# Mutating a nanobody against a Maritimibacter DUF2147 domain-containing protein

Target sequence: MPRPLPLHAILAVATTLCATAATADPYVIKGSCKLVVDGTTYLDMRDGTCPIWMENDGTGRFWINTDRDVYLGNYFAEVSPAGDGTAQAHWNGTPGATHAQGYLGDDLTMGAGGCWTGKRVTVCAAR

Starting nanobody, numbered sequentially along the chain: QVQLQESGGGLVQPGGSLRLSCAASGTDLSKYSNGWYRQAPGKERELVASISSRGRTYYAESVEGRFTISRDNVKNTLYLQMNSLKPEDTAMYYCRDWHTKSWGQGTQVTVSS

Every structure here is a model, and every change in affinity is a computed estimate rather than a measurement.

## R96F

With R96F in the binder's CDR3, predicted affinity decreases relative to the starting design. The arginine hydrogen-bonds to target strand residues Q88 and Y103 and lies against target D106, forming a salt bridge. Phenylalanine has neither the charge nor the donors for this. The variant cannot be placed reliably, so its own contacts are unknown.

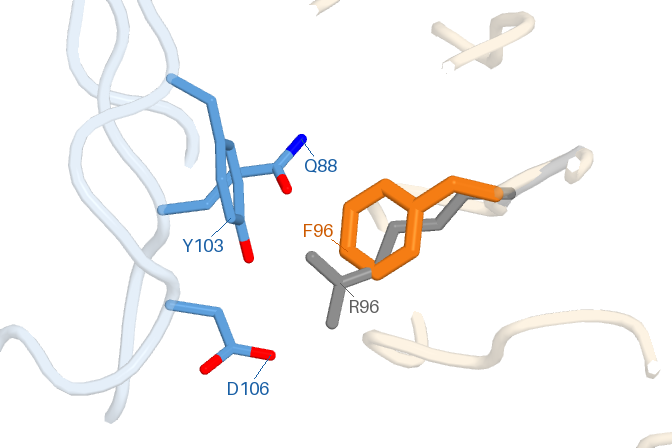
R96F overlaid on the earlier pose near Q88, Y103 and D106, with the old side chain gray, the new one orange and target residues blue. Dashes in these pictures mark polar contacts in a single prediction; some don't hold up in repeat predictions, and the text doesn't count them.

## R96E

Predicted affinity also decreases with R96E, and the binding pose is again uncertain. Glutamate would put a negative charge where arginine pairs with target D106, so repulsion is a plausible contributor.

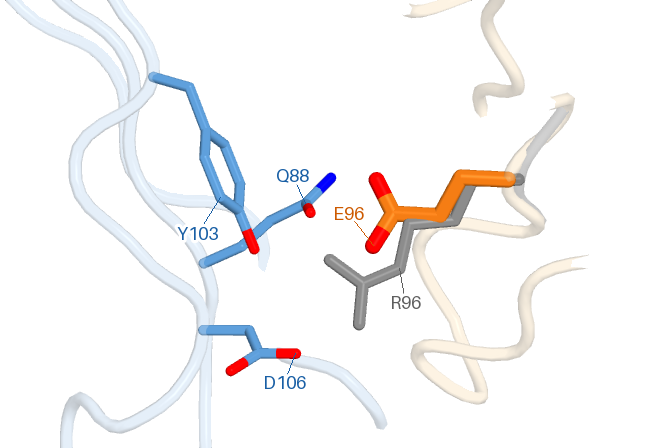
R96E overlaid on the earlier pose, with target Q88, Y103 and D106.

## R96Y

R96Y brings a decrease in predicted affinity, with no dependable pose. Tyrosine offers a hydroxyl, but that probably cannot replace a charged guanidinium group serving target Q88, Y103 and D106 at once. The starting design remains the current lead.

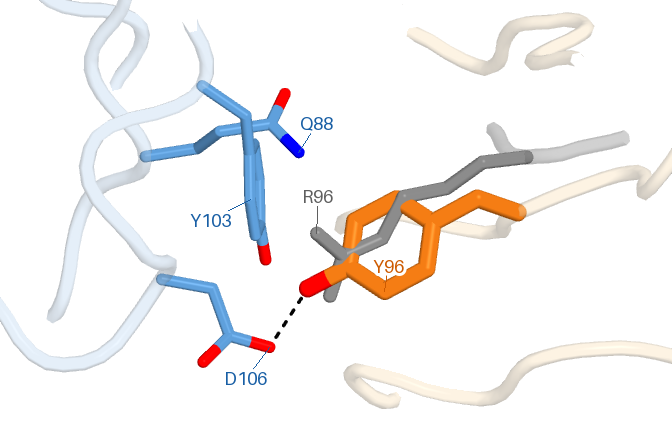
R96Y beside target Q88, Y103 and D106.

## H99W

With H99W in CDR3, predicted affinity increases sharply. The binder's histidine touches target A82 and hydrogen-bonds to its backbone. Tryptophan gives up that bond but spreads across target T59, A82 and G83, while its main chain hydrogen-bonds to that of G83. The broad indole seems well suited to covering these small residues.

Elsewhere, binder R56 gains contact with target R68, and binder K101 forms a salt bridge with target D84. This variant becomes the current lead.

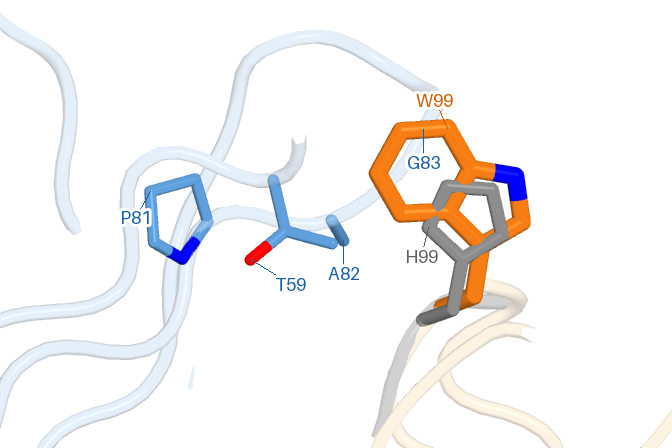
H99W with target T59, P81, A82 and G83.

## W98F

Next door in CDR3, W98F increases predicted affinity. Tryptophan contacts target R61, S80, Q88 and H90, whereas phenylalanine rests against Q88 alone. The contacts do not explain the gain, although a smaller ring may fit more comfortably. The current lead now carries H99W and W98F.

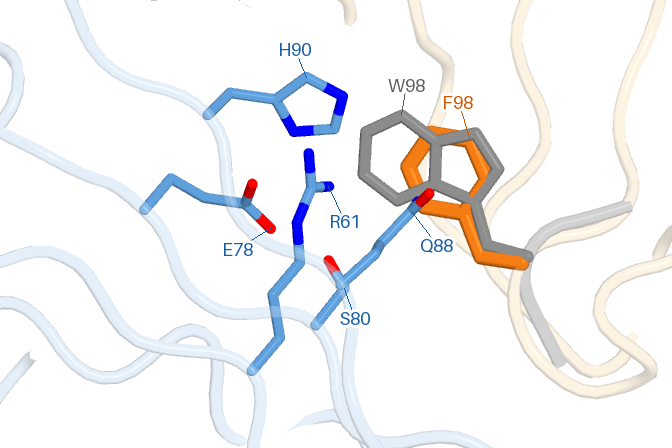
W98F among target R61, E78, S80, Q88 and H90.

## K101R

Predicted affinity decreases with the CDR3 mutation K101R. Lysine lies along target A82 and D106, forms a salt bridge with D84, and hydrogen-bonds to T86 and the D106 backbone. Arginine keeps all of this and adds a salt bridge with D106, but binder Y58 loses contact with target W63. The bulkier group may shift the binder slightly; an extra salt bridge does not guarantee a better prediction.

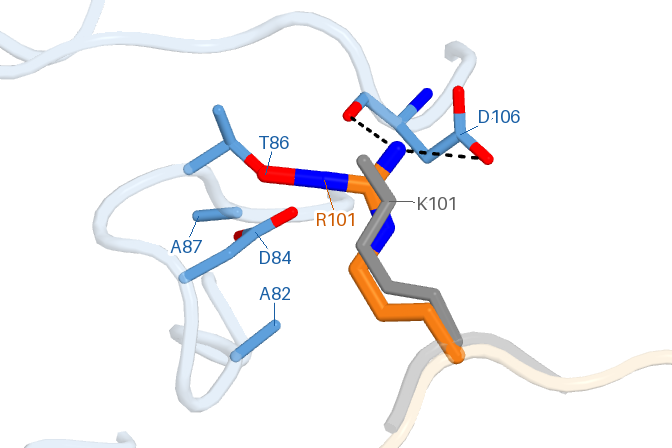
K101R with target A82, D84, T86, A87 and D106.

## S33D

In CDR1, S33D decreases predicted affinity. Serine's hydrogen bond to target R61 becomes a salt bridge, but the new carboxylate also sits close to target D57. Binder S53 gains a hydrogen bond to D57, while binder Y32 leaves target T59. Repulsion between the aspartates may outweigh the attraction to R61.

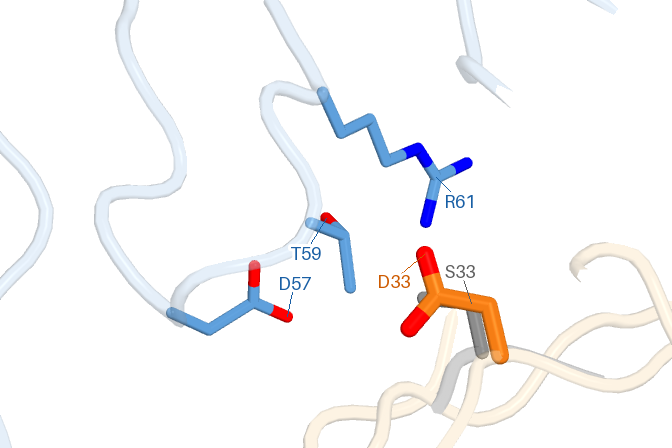
S33D near target D57, T59 and R61.

## W99T

W99T produces a large decrease in predicted affinity. In the current lead, tryptophan covers target T59, P81, A82 and G83. Threonine only grazes P81 and A82, and the main-chain bond to G83 disappears, suggesting that it is too small for this patch.

Binder W103 gains contact with target Y103, but binder Y58 leaves target W63, and binder K101 loses its A82 contact and its bond to the D106 backbone.

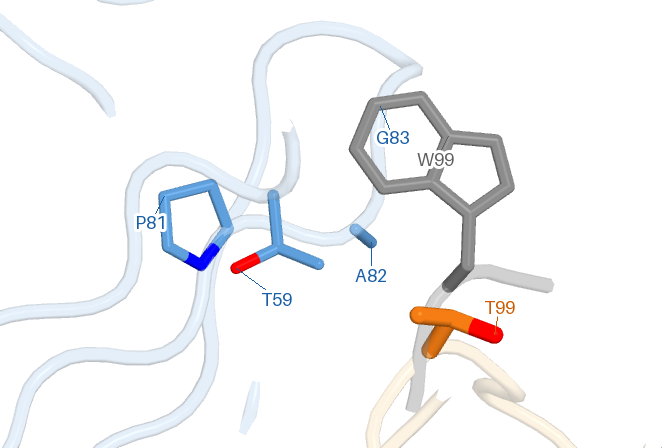
W99T with target T59, P81, A82 and G83.

## S50N

Predicted affinity decreases steeply with S50N in CDR2. Serine makes only marginal contact with target R61, and the asparagine variant has no reliable pose. The larger side chain may crowd this spot, but the contacts cannot establish that.

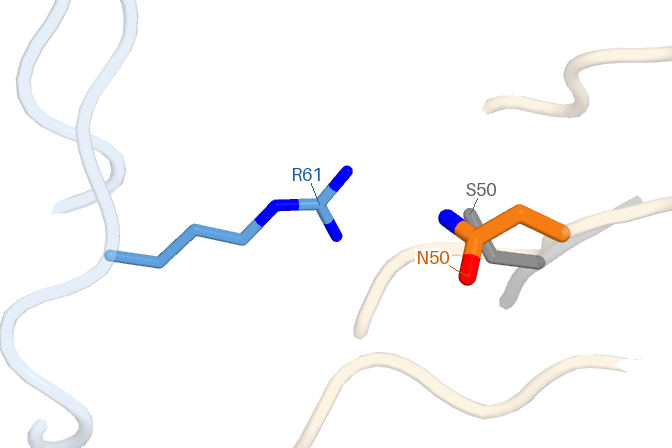
S50N beside target R61.

## W99P

With W99P, predicted affinity decreases greatly. Of tryptophan's target partners, proline keeps only A82. Its ring is compact and it has no backbone NH, which may account for the lost coverage and the missing bond to G83.

Binder S53, F98 and W103 gain contacts with target D57, H90 and Y103, respectively. However, binder Y37 loses its hydrogen bond to target Q88, and binder K101 no longer lies against A82 and D106.

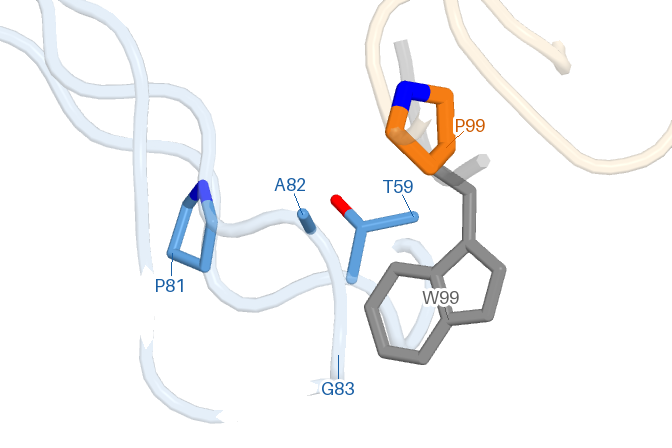
W99P with target T59, P81, A82 and G83.

## W99H

Restoring the original histidine with W99H causes a large decrease in predicted affinity. It merely brushes target A82, so an aromatic ring alone does not seem sufficient. Binder R54 and W103 pick up contacts with target D57 and Y103, but binder Y32 leaves T59, and binder R54 and K101 lose their bonds to the target backbone at A24 and D106.

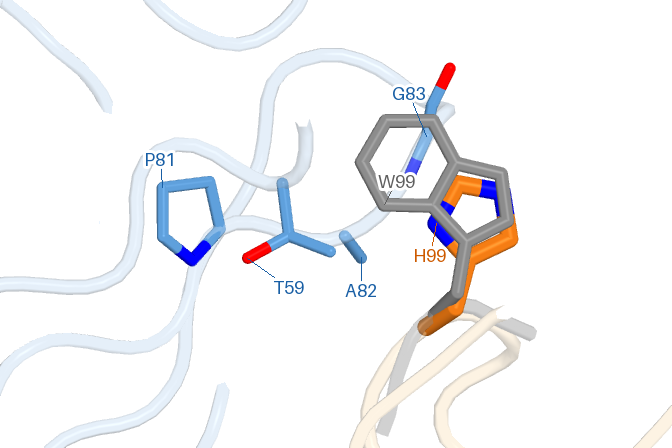
W99H with target T59, P81, A82 and G83.

## W99M

For W99M, predicted affinity decreases sharply. Methionine keeps both the contact and the main-chain bond with target G83, but loses T59, P81 and A82. New interactions from binder Y32 to the target's P81 backbone, and from binder S53 and R54 to target D57, do not compensate. The G83 bond apparently cannot stand in for the indole's coverage.

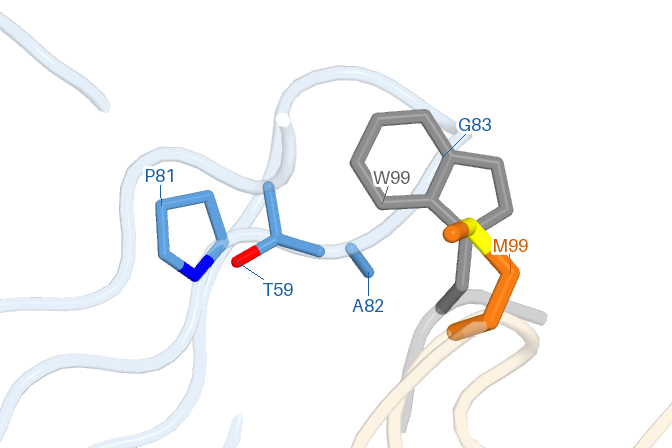
W99M with target T59, P81, A82 and G83.

## R96T

R96T greatly decreases predicted affinity and leaves the pose unresolved. Short, neutral threonine is unlikely to span target Q88, Y103 and D106. Like the other replacements here, it points to a need for arginine's combination of reach, donors and positive charge.

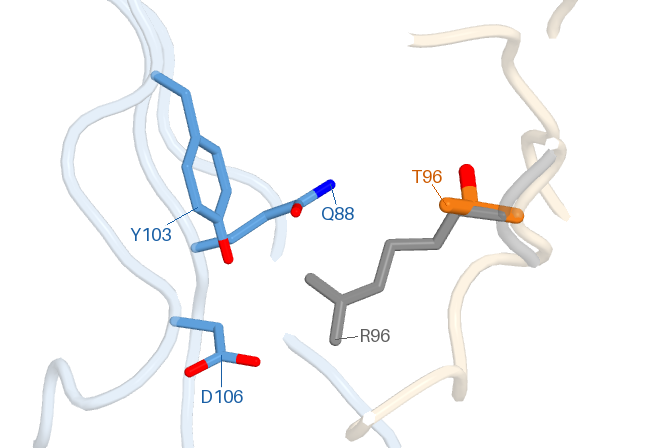
R96T overlaid on the earlier pose, with target Q88, Y103 and D106.

## F98Q

A large decrease in predicted affinity follows F98Q. Where phenylalanine simply rests against target Q88, glutamine touches S80 and Q88 and hydrogen-bonds to Q88 and the S80 backbone. Yet binder R96 loses its bond to target Y103 and its close fit against D106, and binder K101 loses its bond to the D106 backbone. A moderately sized ring may be better at holding these CDR3 neighbors in place.

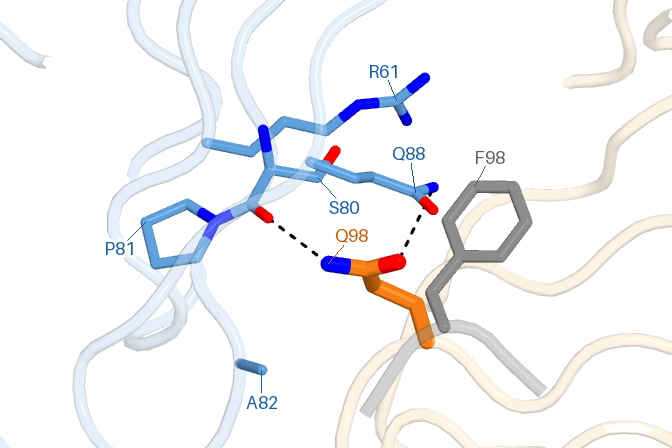
F98Q among target R61, S80, P81, A82 and Q88.

## W99I

Predicted affinity decreases strongly with W99I. Isoleucine retains target A82, G83 and the main-chain bond, and binder F98 gains contact with target H90. It misses T59 and P81, however, again suggesting that a hydrophobic side chain here also needs tryptophan's breadth.

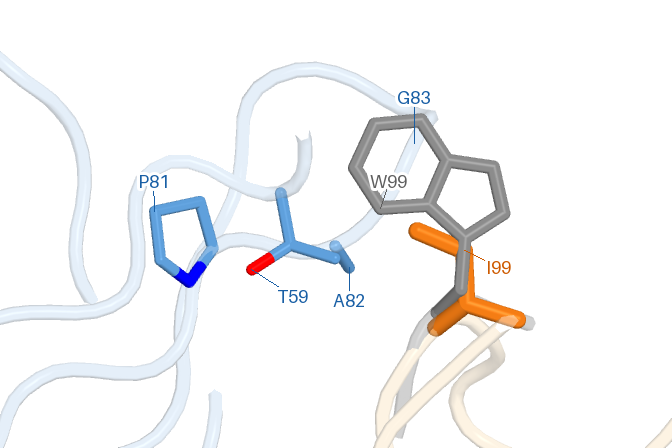
W99I with target T59, P81, A82 and G83.

## K101V

K101V leads to a large decrease in predicted affinity, and the model cannot settle on a pose. Valine could not reproduce lysine's salt bridge with target D84 or its side-chain hydrogen bonding near T86 and D106. Together with the arginine variant, this suggests that both charge and shape matter.

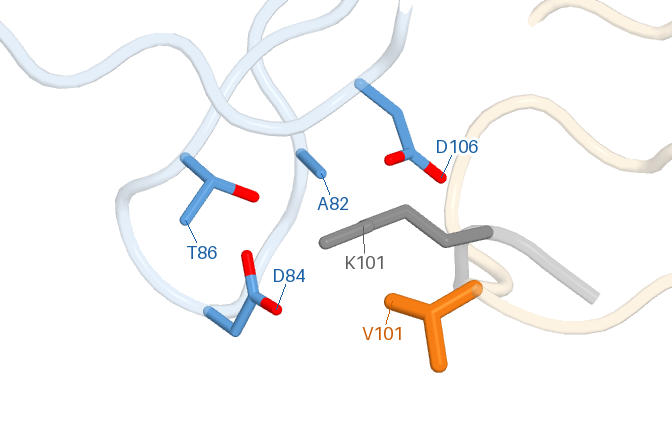
K101V overlaid on the earlier pose, with target A82, D84, T86 and D106.

## Y59G

With Y59G in CDR2, predicted affinity increases. Tyrosine's listed interaction is a bond from its backbone to the target's loop residue H99, which glycine only skims.

The surroundings rearrange. Binder L47 now makes a backbone hydrogen bond to target H99, binder E46 meets target Q101, and binder S33 sits against R61. Meanwhile, binder Y32, A60 and E64 lose their interactions with target T59, Q101 and H99, respectively. Removing the ring or loosening the backbone may let the framework settle against this loop. Y59G joins the current lead.

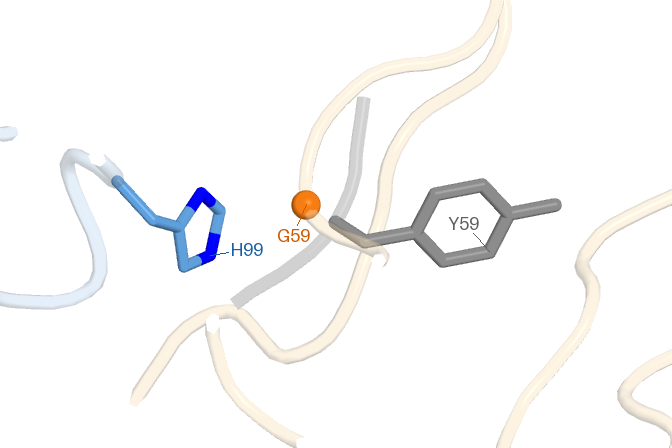
Y59G beside target H99.

## W99P with Y59G present

On this new background, W99P again decreases predicted affinity greatly. Proline touches only target A82, giving up T59, P81, G83 and the main-chain bond. Binder S53 and W103 gain contacts with target D57 and Y103, while binder S33 and K101 lose their close fit against R61 and A82. The preference for tryptophan holds with either residue at binder position 59.

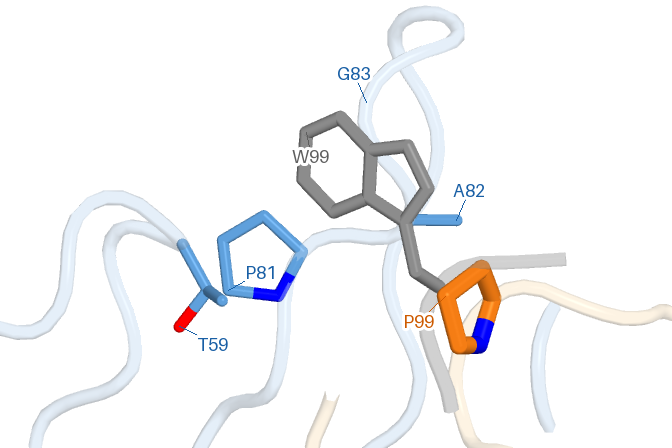
W99P in the Y59G background, with target T59, P81, A82 and G83.

## What this target wants from a binder

The best design combines H99W, W98F and Y59G. Its predicted affinity is far higher than that of the start, and its interface is modelled with confidence.

Final sequence: QVQLQESGGGLVQPGGSLRLSCAASGTDLSKYSNGWYRQAPGKERELVASISSRGRTYGAESVEGRFTISRDNVKNTLYLQMNSLKPEDTAMYYCRDFWTKSWGQGTQVTVSS

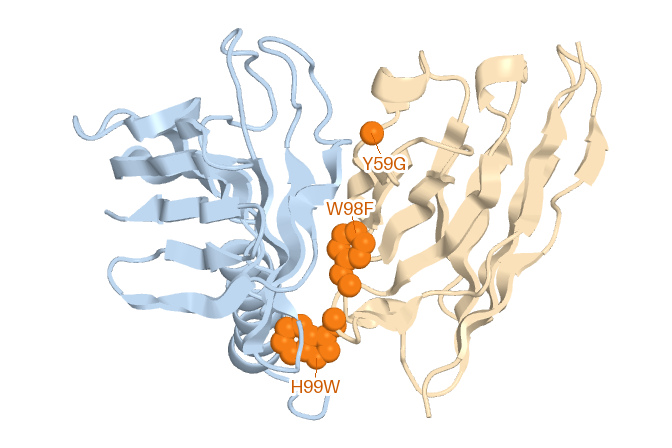
The final complex, with the target pale blue, the binder pale orange and side chains that differ from the start as orange spheres.

The predictions favor a CDR3 with arginine at 96 to engage target Q88, Y103 and D106, phenylalanine at 98 against R61 and Q88, tryptophan at 99 across T59 and P81 to G83, and lysine at 101 beside D84 and T86. They also favor serines at binder positions 33 and 50 near target R61, and glycine over tyrosine at 59. Binder Y37, L47 and Y58 add modelled contacts around target H90, Q101 and W63, and binder E44 pairs with target R120, though these positions remain untested.

The predictions argue against shrinking binder W99, removing the positive charge at 96 or 101, enlarging S50, or placing an acid at 33 near target D57. They also discourage adding a hydrogen bond or salt bridge at the expense of neighboring contacts.